# An antibody Fv against a Vibrionaceae Dabb family protein

The surface this binder covers is a patch of loops, strands and one stretch of helix on a Dabb family protein from Vibrionaceae. It mixes positive and negative charges with hydrophobic side chains and accessible backbone. None of these binders has been made or assayed, so every structure and outcome is computed.

Target sequence: MIKRILMLKFKYQADAKAVNDILLQMKSLSSKIDGITSVDSGVVQSPEGMNKGFTHIVQLIFTDKDAHQRYLPHPEHDAVKKLCMPIIEDMLIFDYEV

Starting Fv: VH: EVQLQESGPSLVKPSQTLSLTCSVTGDSITRGYWNWIRKFPGNKLEYMGYIFIEDFTLYNPSLESRISITRDTSKNQYYLQLNSVTTEDTATYFCARLGNRSPDNYWGQGTTLTVSS VL: QAVVTQESALTTSPGETVTLTCRSSTGAVTERTGVNWVQEKPDHLFTGLIGGTTNRVPGVPARFSGSLIGDKAALTITGAQTEDEAIYFCALSHKYLWVFGGGTKLTVL

The two are predicted to dock like this:
Amino acid sequence: MIKRILMLKFKYQADAKAVNDILLQMKSLSSKIDGITSVDSGVVQSPEGMNKGFTHIVQLIFTDKDAHQRYLPHPEHDAVKKLCMPIIEDMLIFDYEV
Amino acid sequence: EVQLQESGPSLVKPSQTLSLTCSVTGDSITRGYWNWIRKFPGNKLEYMGYIFIEDFTLYNPSLESRISITRDTSKNQYYLQLNSVTTEDTATYFCARLGNRSPDNYWGQGTTLTVSS
Amino acid sequence: QAVVTQESALTTSPGETVTLTCRSSTGAVTERTGVNWVQEKPDHLFTGLIGGTTNRVPGVPARFSGSLIGDKAALTITGAQTEDEAIYFCALSHKYLWVFGGGTKLTVL
Repeated sequence: MIKRILMLKFKYQADAKAVNDILLQMKSLSSKIDGITSVDSGVVQSPEGMNKGFTHIVQLIFTDKDAHQRYLPHPEHDAVKKLCMPIIEDMLIFDYEV
Repeated sequence: EVQLQESGPSLVKPSQTLSLTCSVTGDSITRGYWNWIRKFPGNKLEYMGYIFIEDFTLYNPSLESRISITRDTSKNQYYLQLNSVTTEDTATYFCARLGNRSPDNYWGQGTTLTVSS
Repeated sequence: QAVVTQESALTTSPGETVTLTCRSSTGAVTERTGVNWVQEKPDHLFTGLIGGTTNRVPGVPARFSGSLIGDKAALTITGAQTEDEAIYFCALSHKYLWVFGGGTKLTVL
């Protein structure tokens, strides 16, 4: 099982509606791409304030390495990426096996 | 600190492809916005486009049919290609790291490229 | 297409405070717009001064400050020096791309 963690920092131009629309688009990938078992998102709640300007997390779970590899070049992934990337100031991507 | 330096030919013939390299030191190009800008004779700047995380690119619509921005993260370099050039593409070309909400605003020295027969 | 407008030229004297402005044809410049200021000296020497509308680039002298004044972005030089004679460009973010102004030639006499 492969997990992908995205931590997102948005541009000043990204209002709450634009951010919510992007999160919904990312969540929709679980219904459009085989091998994604779940997509979850969250807003930072860290009381220490050590989030360094990253406010949102997205977690994708893949059934296996083959599913993860099919996801990377997938047209539905590319379509969501084209919508999301323009409003992102910075992003961390962390893939790991569980 | 982040430092950027342009390199490439100073002369290109009409209808050919302009190709430039930006060499980056002091930070990795895997994160941040890595931009190309050109300055025409007469003091006019034109924003050309950027490359971002996961090789995502966005281009000025006026150039979209001719422009390609790519990178090589192992060399910490990113590249500009502009196809089918004319004399109107004669300019000084700059690479730059520009941020929207950060103080990132770092420029190369610029390289002058002339399109002439 | 957005047009970004700057004063074509301004003249000041050493020690004076001068303010350069930057406006958009598409509406007011706000905290959400995203503003960069860059200085050009002879031989195409570009130095970033301000990013993120108000954030001075590390190493830039404290006499340079970025702000919003009314519906415009502003670059203020408090106590101008002779070496500040240069061309100053602003860039505004529009549809997630940068649009540059025509530049302001600052003369310090």

Binder residues carry the prefix H: for the heavy chain or L: for the light chain, and are numbered sequentially along each. Residues without a prefix belong to the target.

At the start, CDR-H3 and the light chain meet the segment from Lys9 to Gln13. CDR-H1 and CDR-H2 lie along a second segment, running from the helix at Lys82 and Met85, through a loop, into the Glu89 to Ile93 strand. Each variant is compared with the baseline, the best design up to that point.

## 1. H:I53Q

The binder with H:I53Q is predicted to roughly match the baseline. In CDR-H2, H:Ile53 rests against the strand residue Met91. Glutamine keeps that contact and adds a hydrogen bond to the Met91 backbone. The bond may only repay the cost of taking an amide out of water. The baseline is unchanged.

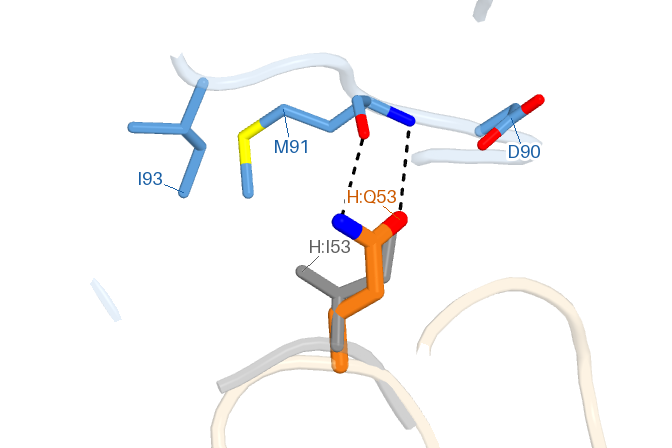
H:I53Q near Asp90, Met91 and Ile93, with the old side chain in gray, the new one in orange and target residues in blue. The close-ups each come from a single predicted structure, whose polar contacts are dashed; the discussion ignores those that don't recur across predictions.

## 2. L:S93E

Incorporating L:S93E is expected to boost affinity. In CDR-L3, L:Ser93 hydrogen bonds to Gln13. Glutamate trades that bond for a salt bridge and side-chain contact with Lys11, while H:Arg101 also settles against Lys11 and L:Arg32 against Asp15. A longer, negative side chain reaching the lysine is the likely source of the gain. This variant becomes the baseline.

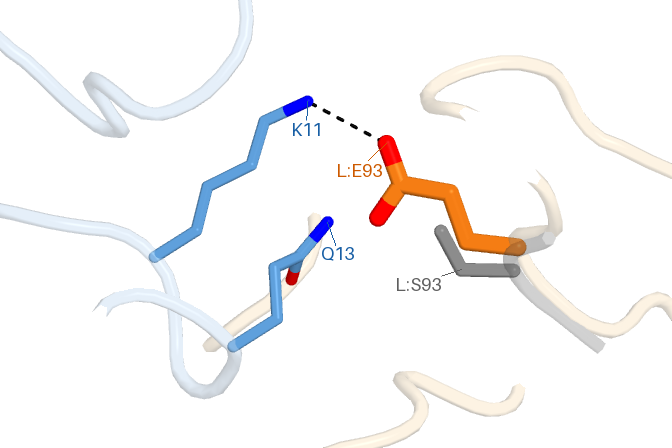
L:S93E beside the target's Lys11 and Gln13.

## 3. H:S102E

Note on H:S102E: predicted binding stays about where it is. H:Ser102, in CDR-H3, only grazes Glu89. Glutamate forms a salt bridge with Lys9 and a backbone hydrogen bond to Glu89, but its charge also sits close to that of Glu89. H:Arg101 and L:Glu93 lose their close fit against Lys11. These gains and losses plausibly cancel, and serine stays.

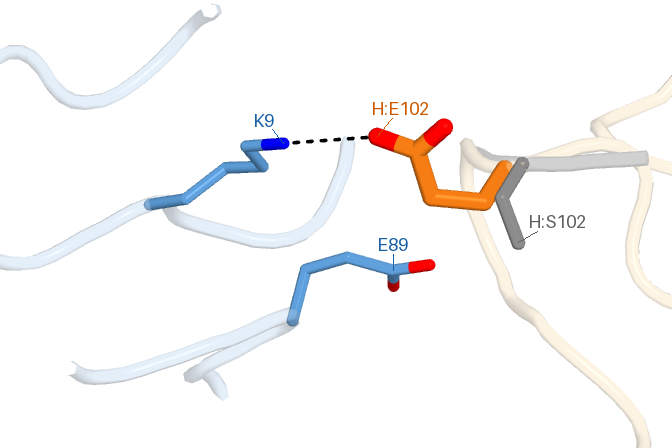
H:S102E with Lys9 and Glu89 of the target.

## 4. L:T53R

Swapping in L:T53R should, by prediction, leave the Fv a stronger binder. L:Thr53 in CDR-L2 has no lasting contact with the target, whereas arginine reaches Tyr12, whose aromatic ring is a good partner for a long, flat-tipped cation. Backbone hydrogen bonds also appear from L:Gly52 to Tyr12 and from H:Ser102 to Glu89, although H:Arg101 leaves Lys11. The extra coverage of Tyr12 probably helps. The mutation joins the baseline.

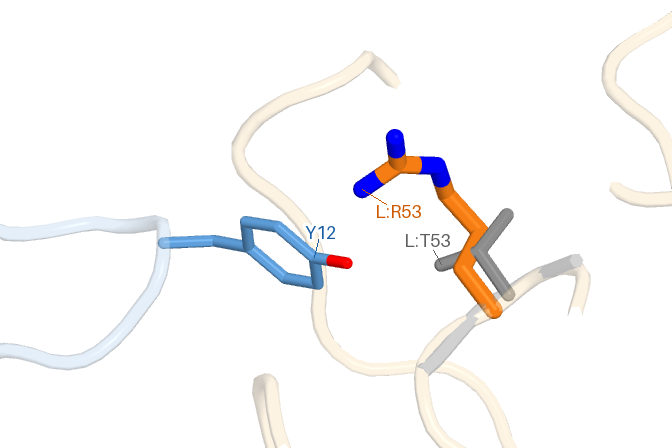
L:T53R next to the target's Tyr12.

## 5. H:Y33D

The binder with H:Y33D underperforms the baseline in the prediction. H:Tyr33 of CDR-H1 lies against Lys11, Ile88 and Glu89, and hydrogen bonds to the backbone of Met85 and Ile88. Aspartate replaces all of this with a salt bridge to Lys11. That appears to be poor compensation for losing a ring, especially with an acid now placed near Glu89. Tyrosine is retained.

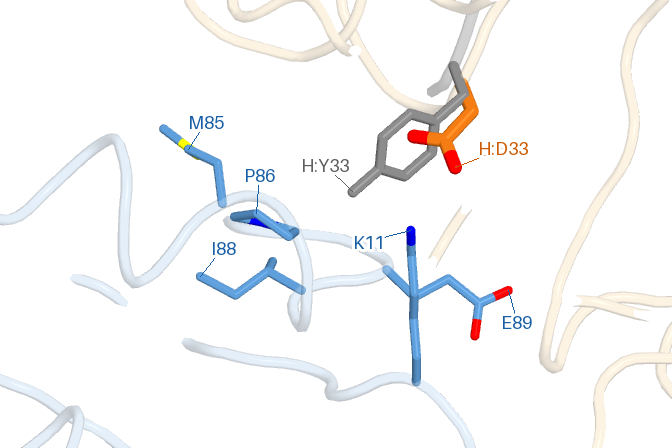
H:Y33D among Lys11, Met85, Pro86, Ile88 and Glu89.

## 6. H:I53Q

Incorporating H:I53Q into the updated baseline is not expected to alter affinity appreciably. Here isoleucine touches both Asp90 and Met91. Glutamine gives up Asp90, stays against Met91 and again bonds to its backbone, while H:Glu54 gains contact with Met85. The exchange looks even, and the baseline stands.

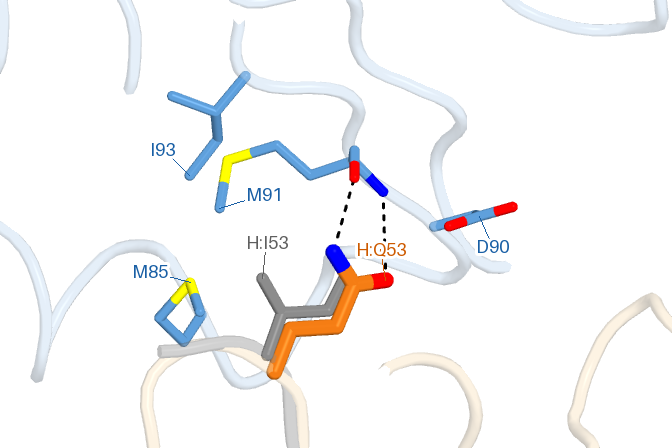
H:I53Q with Met85, Asp90, Met91 and Ile93.

## 7. L:Y96E

Note on L:Y96E: computed binding holds roughly steady. L:Tyr96 in CDR-L3 leans on Gln13, Pro86 and Ile87. Glutamate keeps the last two, presumably through its methylene groups. It loses Gln13, as does L:Glu93, which in this baseline hydrogen bonds to that residue. The ring seems dispensable, but the mutation is not adopted here.

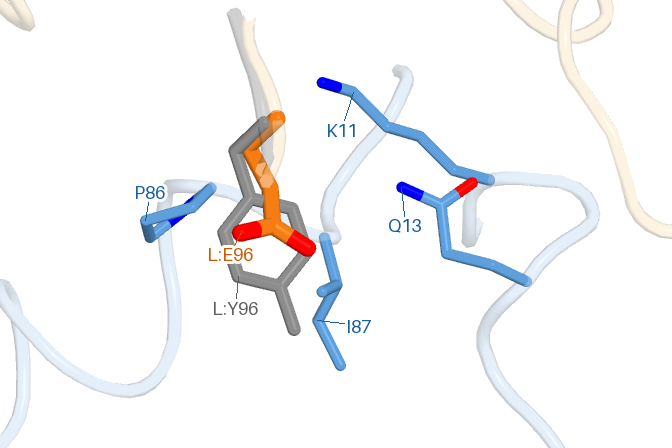
L:Y96E near Lys11, Gln13, Pro86 and Ile87.

## 8. H:Y50R + L:R53H + L:Y96N

Swapping in H:Y50R + L:R53H + L:Y96N is predicted to leave a far weaker binder. H:Tyr50 in CDR-H2 only brushes Pro86, and arginine there puts a positive charge near Lys11. L:His53 still contacts Tyr12. L:Asn96 hydrogen bonds to Lys11 and Gln13 and keeps Pro86 but not Ile87, and L:Glu93 loses its bond to Gln13. Repulsion from Lys11 is a reasonable suspect, though the mutations cannot be judged separately. None is kept.

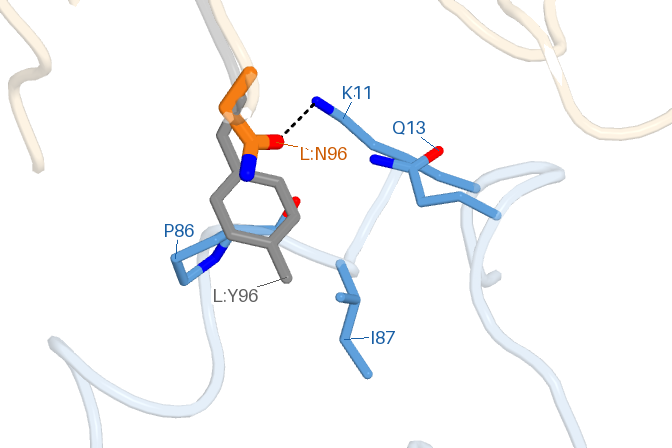
L:Y96N, one of this variant's mutations, with Lys11, Gln13, Pro86 and Ile87.

## 9. L:E93G

The binder with L:E93G is modelled to fall far below the baseline. L:Glu93 provides contact and a salt bridge with Lys11, plus a hydrogen bond to Gln13. Glycine is left with only a faint touch on Gln13. Farther away, H:Arg31 slips off Leu92 and H:Ile53 off Asp90. With variant 2, this suggests that the glutamate anchors the interface, though glycine may also loosen the loop. Glutamate stays.

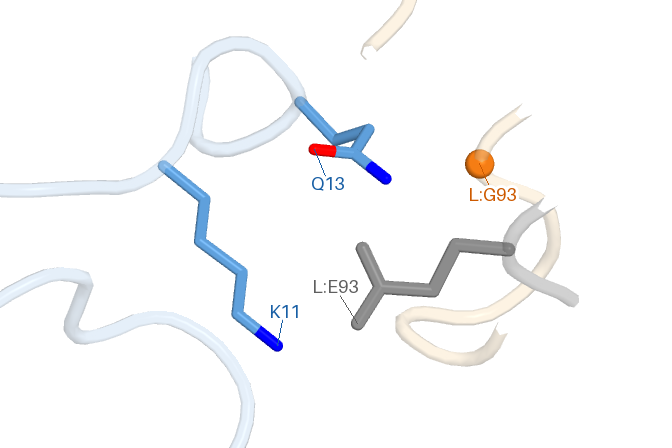
L:E93G opposite the target's Lys11 and Gln13.

## 10. H:E54D

Incorporating H:E54D is predicted to leave affinity much the same. In this baseline, H:Glu54 of CDR-H2 pairs with Arg4 and touches Ile93. The shorter aspartate loses both and forms a salt bridge with Lys81 on the helix. With alternative positive partners in reach, either acid seems to serve. The baseline keeps glutamate.

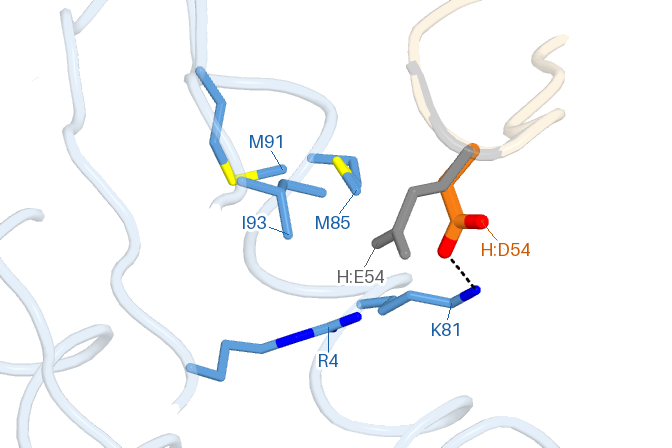
H:E54D with Arg4, Lys81, Met85, Met91 and Ile93.

## 11. H:S102E

Note on H:S102E, now alongside L:Arg53: modelled binding again stays put. Serine already makes the backbone hydrogen bond to Glu89. Glutamate preserves it, rests against Glu89 and adds the Lys9 salt bridge. The new contacts do not explain the flat result, although an acid next to Glu89 may carry a cost. The mutation is set aside.

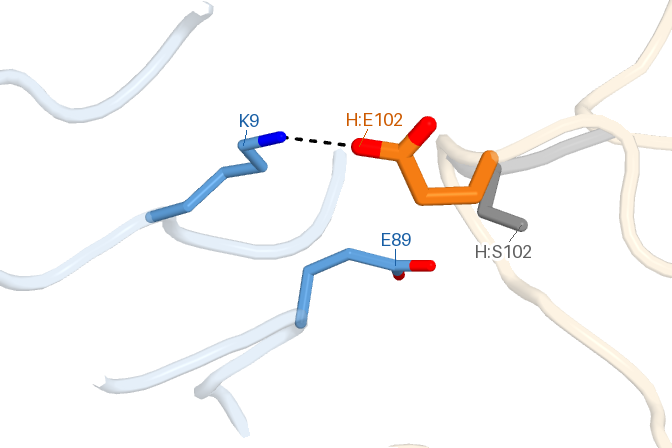
H:S102E in the updated baseline, with Lys9 and Glu89.

## 12. H:R31M

Swapping in H:R31M is expected to make the Fv a weaker binder. H:Arg31 in CDR-H1 forms a salt bridge with Asp90 and lies against Leu92. Methionine is long but uncharged, and merely skims Asp90 and Met91. H:Ile53 also loses Asp90. This part of the strand appears to need the positive charge as well as the reach, and arginine remains.

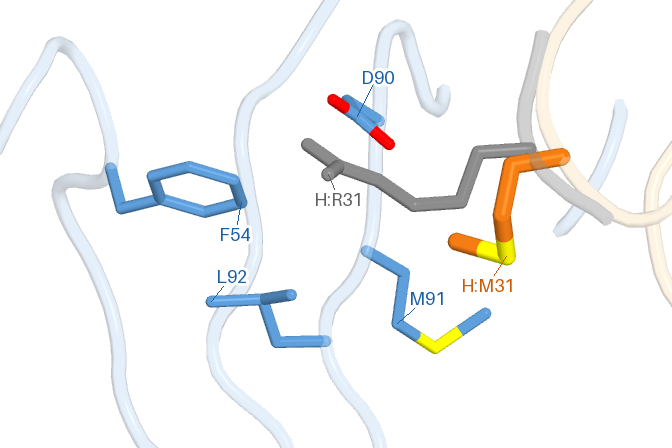
H:R31M near the target's Phe54, Asp90, Met91 and Leu92.

## 13. H:Y33H + H:I53Q + L:Y96E

The binder with H:Y33H + H:I53Q + L:Y96E is predicted to outbind the baseline. H:His33 keeps a ring against Glu89 but gives up tyrosine's other contacts, including the backbone hydrogen bonds. H:Gln53 bonds to the Met91 backbone. L:Glu96 stays on Pro86 and Ile87 and hydrogen bonds to Gln13, which L:Glu93 releases. Elsewhere, H:Glu54 gains Met85, H:Asn100 gains Tyr12, and L:Arg32 forms a backbone-to-backbone bond with Gln13.

H:I53Q and L:Y96E are each neutral alone, and H:Y33H is never tried alone, so the gain could come from histidine or from the combination. The contacts do not settle which. All three mutations enter the baseline.

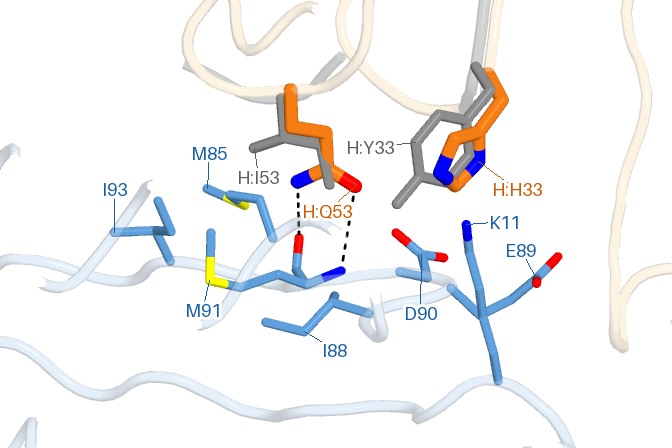
H:Y33H and H:I53Q with Lys11, Met85, Ile88, Glu89, Asp90, Met91 and Ile93.

## 14. H:R31F + H:R101N + H:S102E

Incorporating H:R31F + H:R101N + H:S102E is computed to reduce affinity. H:Phe31 loses the Asp90 salt bridge and the Leu92 contact. In CDR-H3, H:Asn101 preserves much of arginine's hold on Phe10, Tyr12 and Glu89, trading Lys9 for Lys11 and adding a bond to the Tyr12 backbone. H:Glu102 pairs with Lys9 but leaves Glu89. H:Asn100 no longer rests on Tyr12, and L:Glu96 loses Gln13. The drop is consistent with variant 12, which also removes H:Arg31, but the CDR-H3 mutations may contribute. The baseline holds.

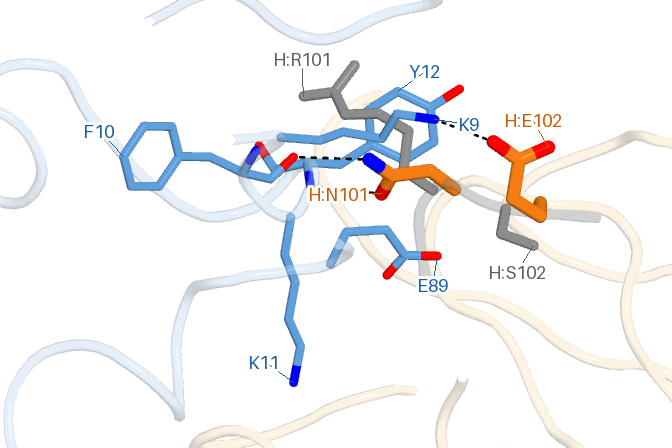
H:R101N and H:S102E with Lys9, Phe10, Lys11, Tyr12 and Glu89.

## 15. H:F52M + L:R32K + L:E93R

Note on H:F52M + L:R32K + L:E93R: predicted binding falls sharply. H:Phe52 in CDR-H2 covers Met85, Ile88 and Glu89, while methionine reaches only Met85. L:Arg32 in CDR-L1 hydrogen bonds to the backbone of Tyr12, Gln13 and Ala14 and contacts Asp15. Lysine has the same charge but hardly engages this loop. L:Arg93 turns the Lys11 salt bridge into a meeting of like charges. H:His33 picks up Lys11, and H:Asn100 loses its bond to Gln13. The charge reversal fits the other results at L:93, but each mutation could do harm. All are dropped.

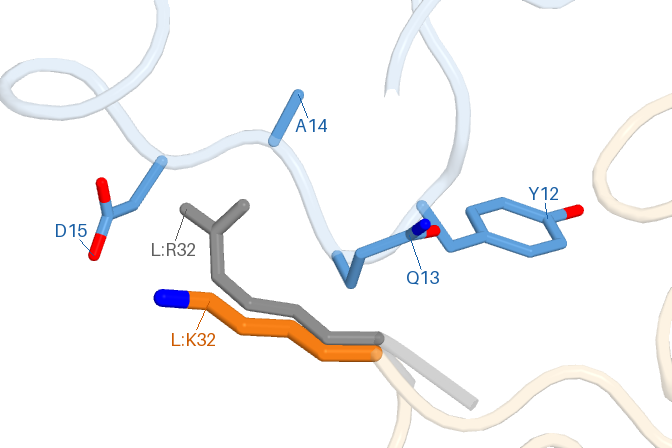
L:R32K, one of this variant's mutations, beside Tyr12, Gln13, Ala14 and Asp15.

## 16. H:Y50K + L:R32F + L:E96D

Swapping in H:Y50K + L:R32F + L:E96D gives a binder predicted to be much weaker. H:Lys50 replaces a lightly engaged tyrosine with a positive charge near Lys11, as arginine does in variant 8. L:Phe32 keeps contact with Tyr12 but none of arginine's hydrogen bonds to the loop. The shorter L:Asp96 retains Pro86 and loses Gln13 and Ile87. H:His33 and H:Ser102 find new hydrogen bonds around Glu89, while H:Phe56 leaves Lys82 and H:Asn100 shifts off the Tyr12 side chain. Repulsion and lost contacts probably combine, in unknown shares. The baseline is unchanged.

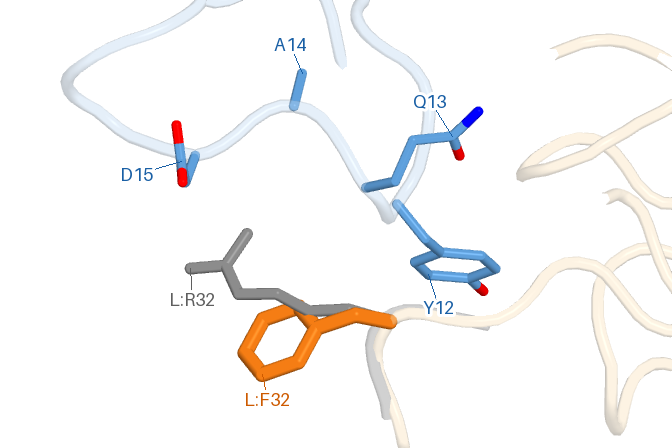
L:R32F, one of this variant's mutations, with Tyr12, Gln13, Ala14 and Asp15.

## The resulting design

The best design is variant 13, which carries H:Y33H + H:I53Q + L:T53R + L:S93E + L:Y96E. It is predicted to bind far better than the starting Fv, and its interface is modelled with confidence.

Final Fv: VH: EVQLQESGPSLVKPSQTLSLTCSVTGDSITRGHWNWIRKFPGNKLEYMGYIFQEDFTLYNPSLESRISITRDTSKNQYYLQLNSVTTEDTATYFCARLGNRSPDNYWGQGTTLTVSS VL: QAVVTQESALTTSPGETVTLTCRSSTGAVTERTGVNWVQEKPDHLFTGLIGGRTNRVPGVPARFSGSLIGDKAALTITGAQTEDEAIYFCALEHKELWVFGGGTKLTVL

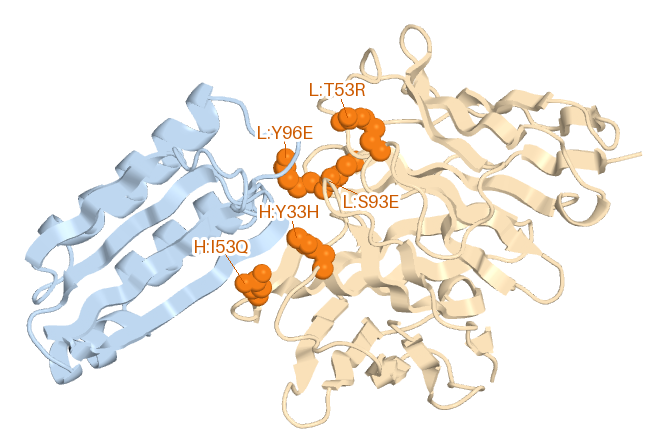
The whole final complex, with the target in pale blue, the binder in pale orange and side chains that differ from the start as orange spheres.

## What this target wants from a binder

The predictions most clearly favor glutamate at L:93 to pair with Lys11, arginine at H:31 to pair with Asp90, and arginine at L:53 to cover Tyr12. Each is supported by a single mutation. They also favor a ring at H:33 beside Glu89, with histidine's advantage seen only in combination.

L:Arg32 along the Tyr12 to Asp15 loop, H:Arg101 by Phe10 and Glu89, and H:Phe52 over Met85 and Ile88 look worth keeping, although they are replaced only alongside other mutations. H:Asn100 and H:Phe56 make extensive contacts but are never varied. There is more freedom at H:53 (isoleucine or glutamine), H:54 (either acid), H:102 (serine or glutamate) and L:96 (tyrosine or glutamate).

The predictions disfavor glycine at L:93, aspartate at H:33 and uncharged replacements at H:31. Every variant that places a positive charge near Lys11 from H:50 or L:93 is predicted to bind far worse, though always with other mutations present. An added salt bridge is not enough by itself: the predictions favor one that avoids nearby like charges and preserves the surrounding fit.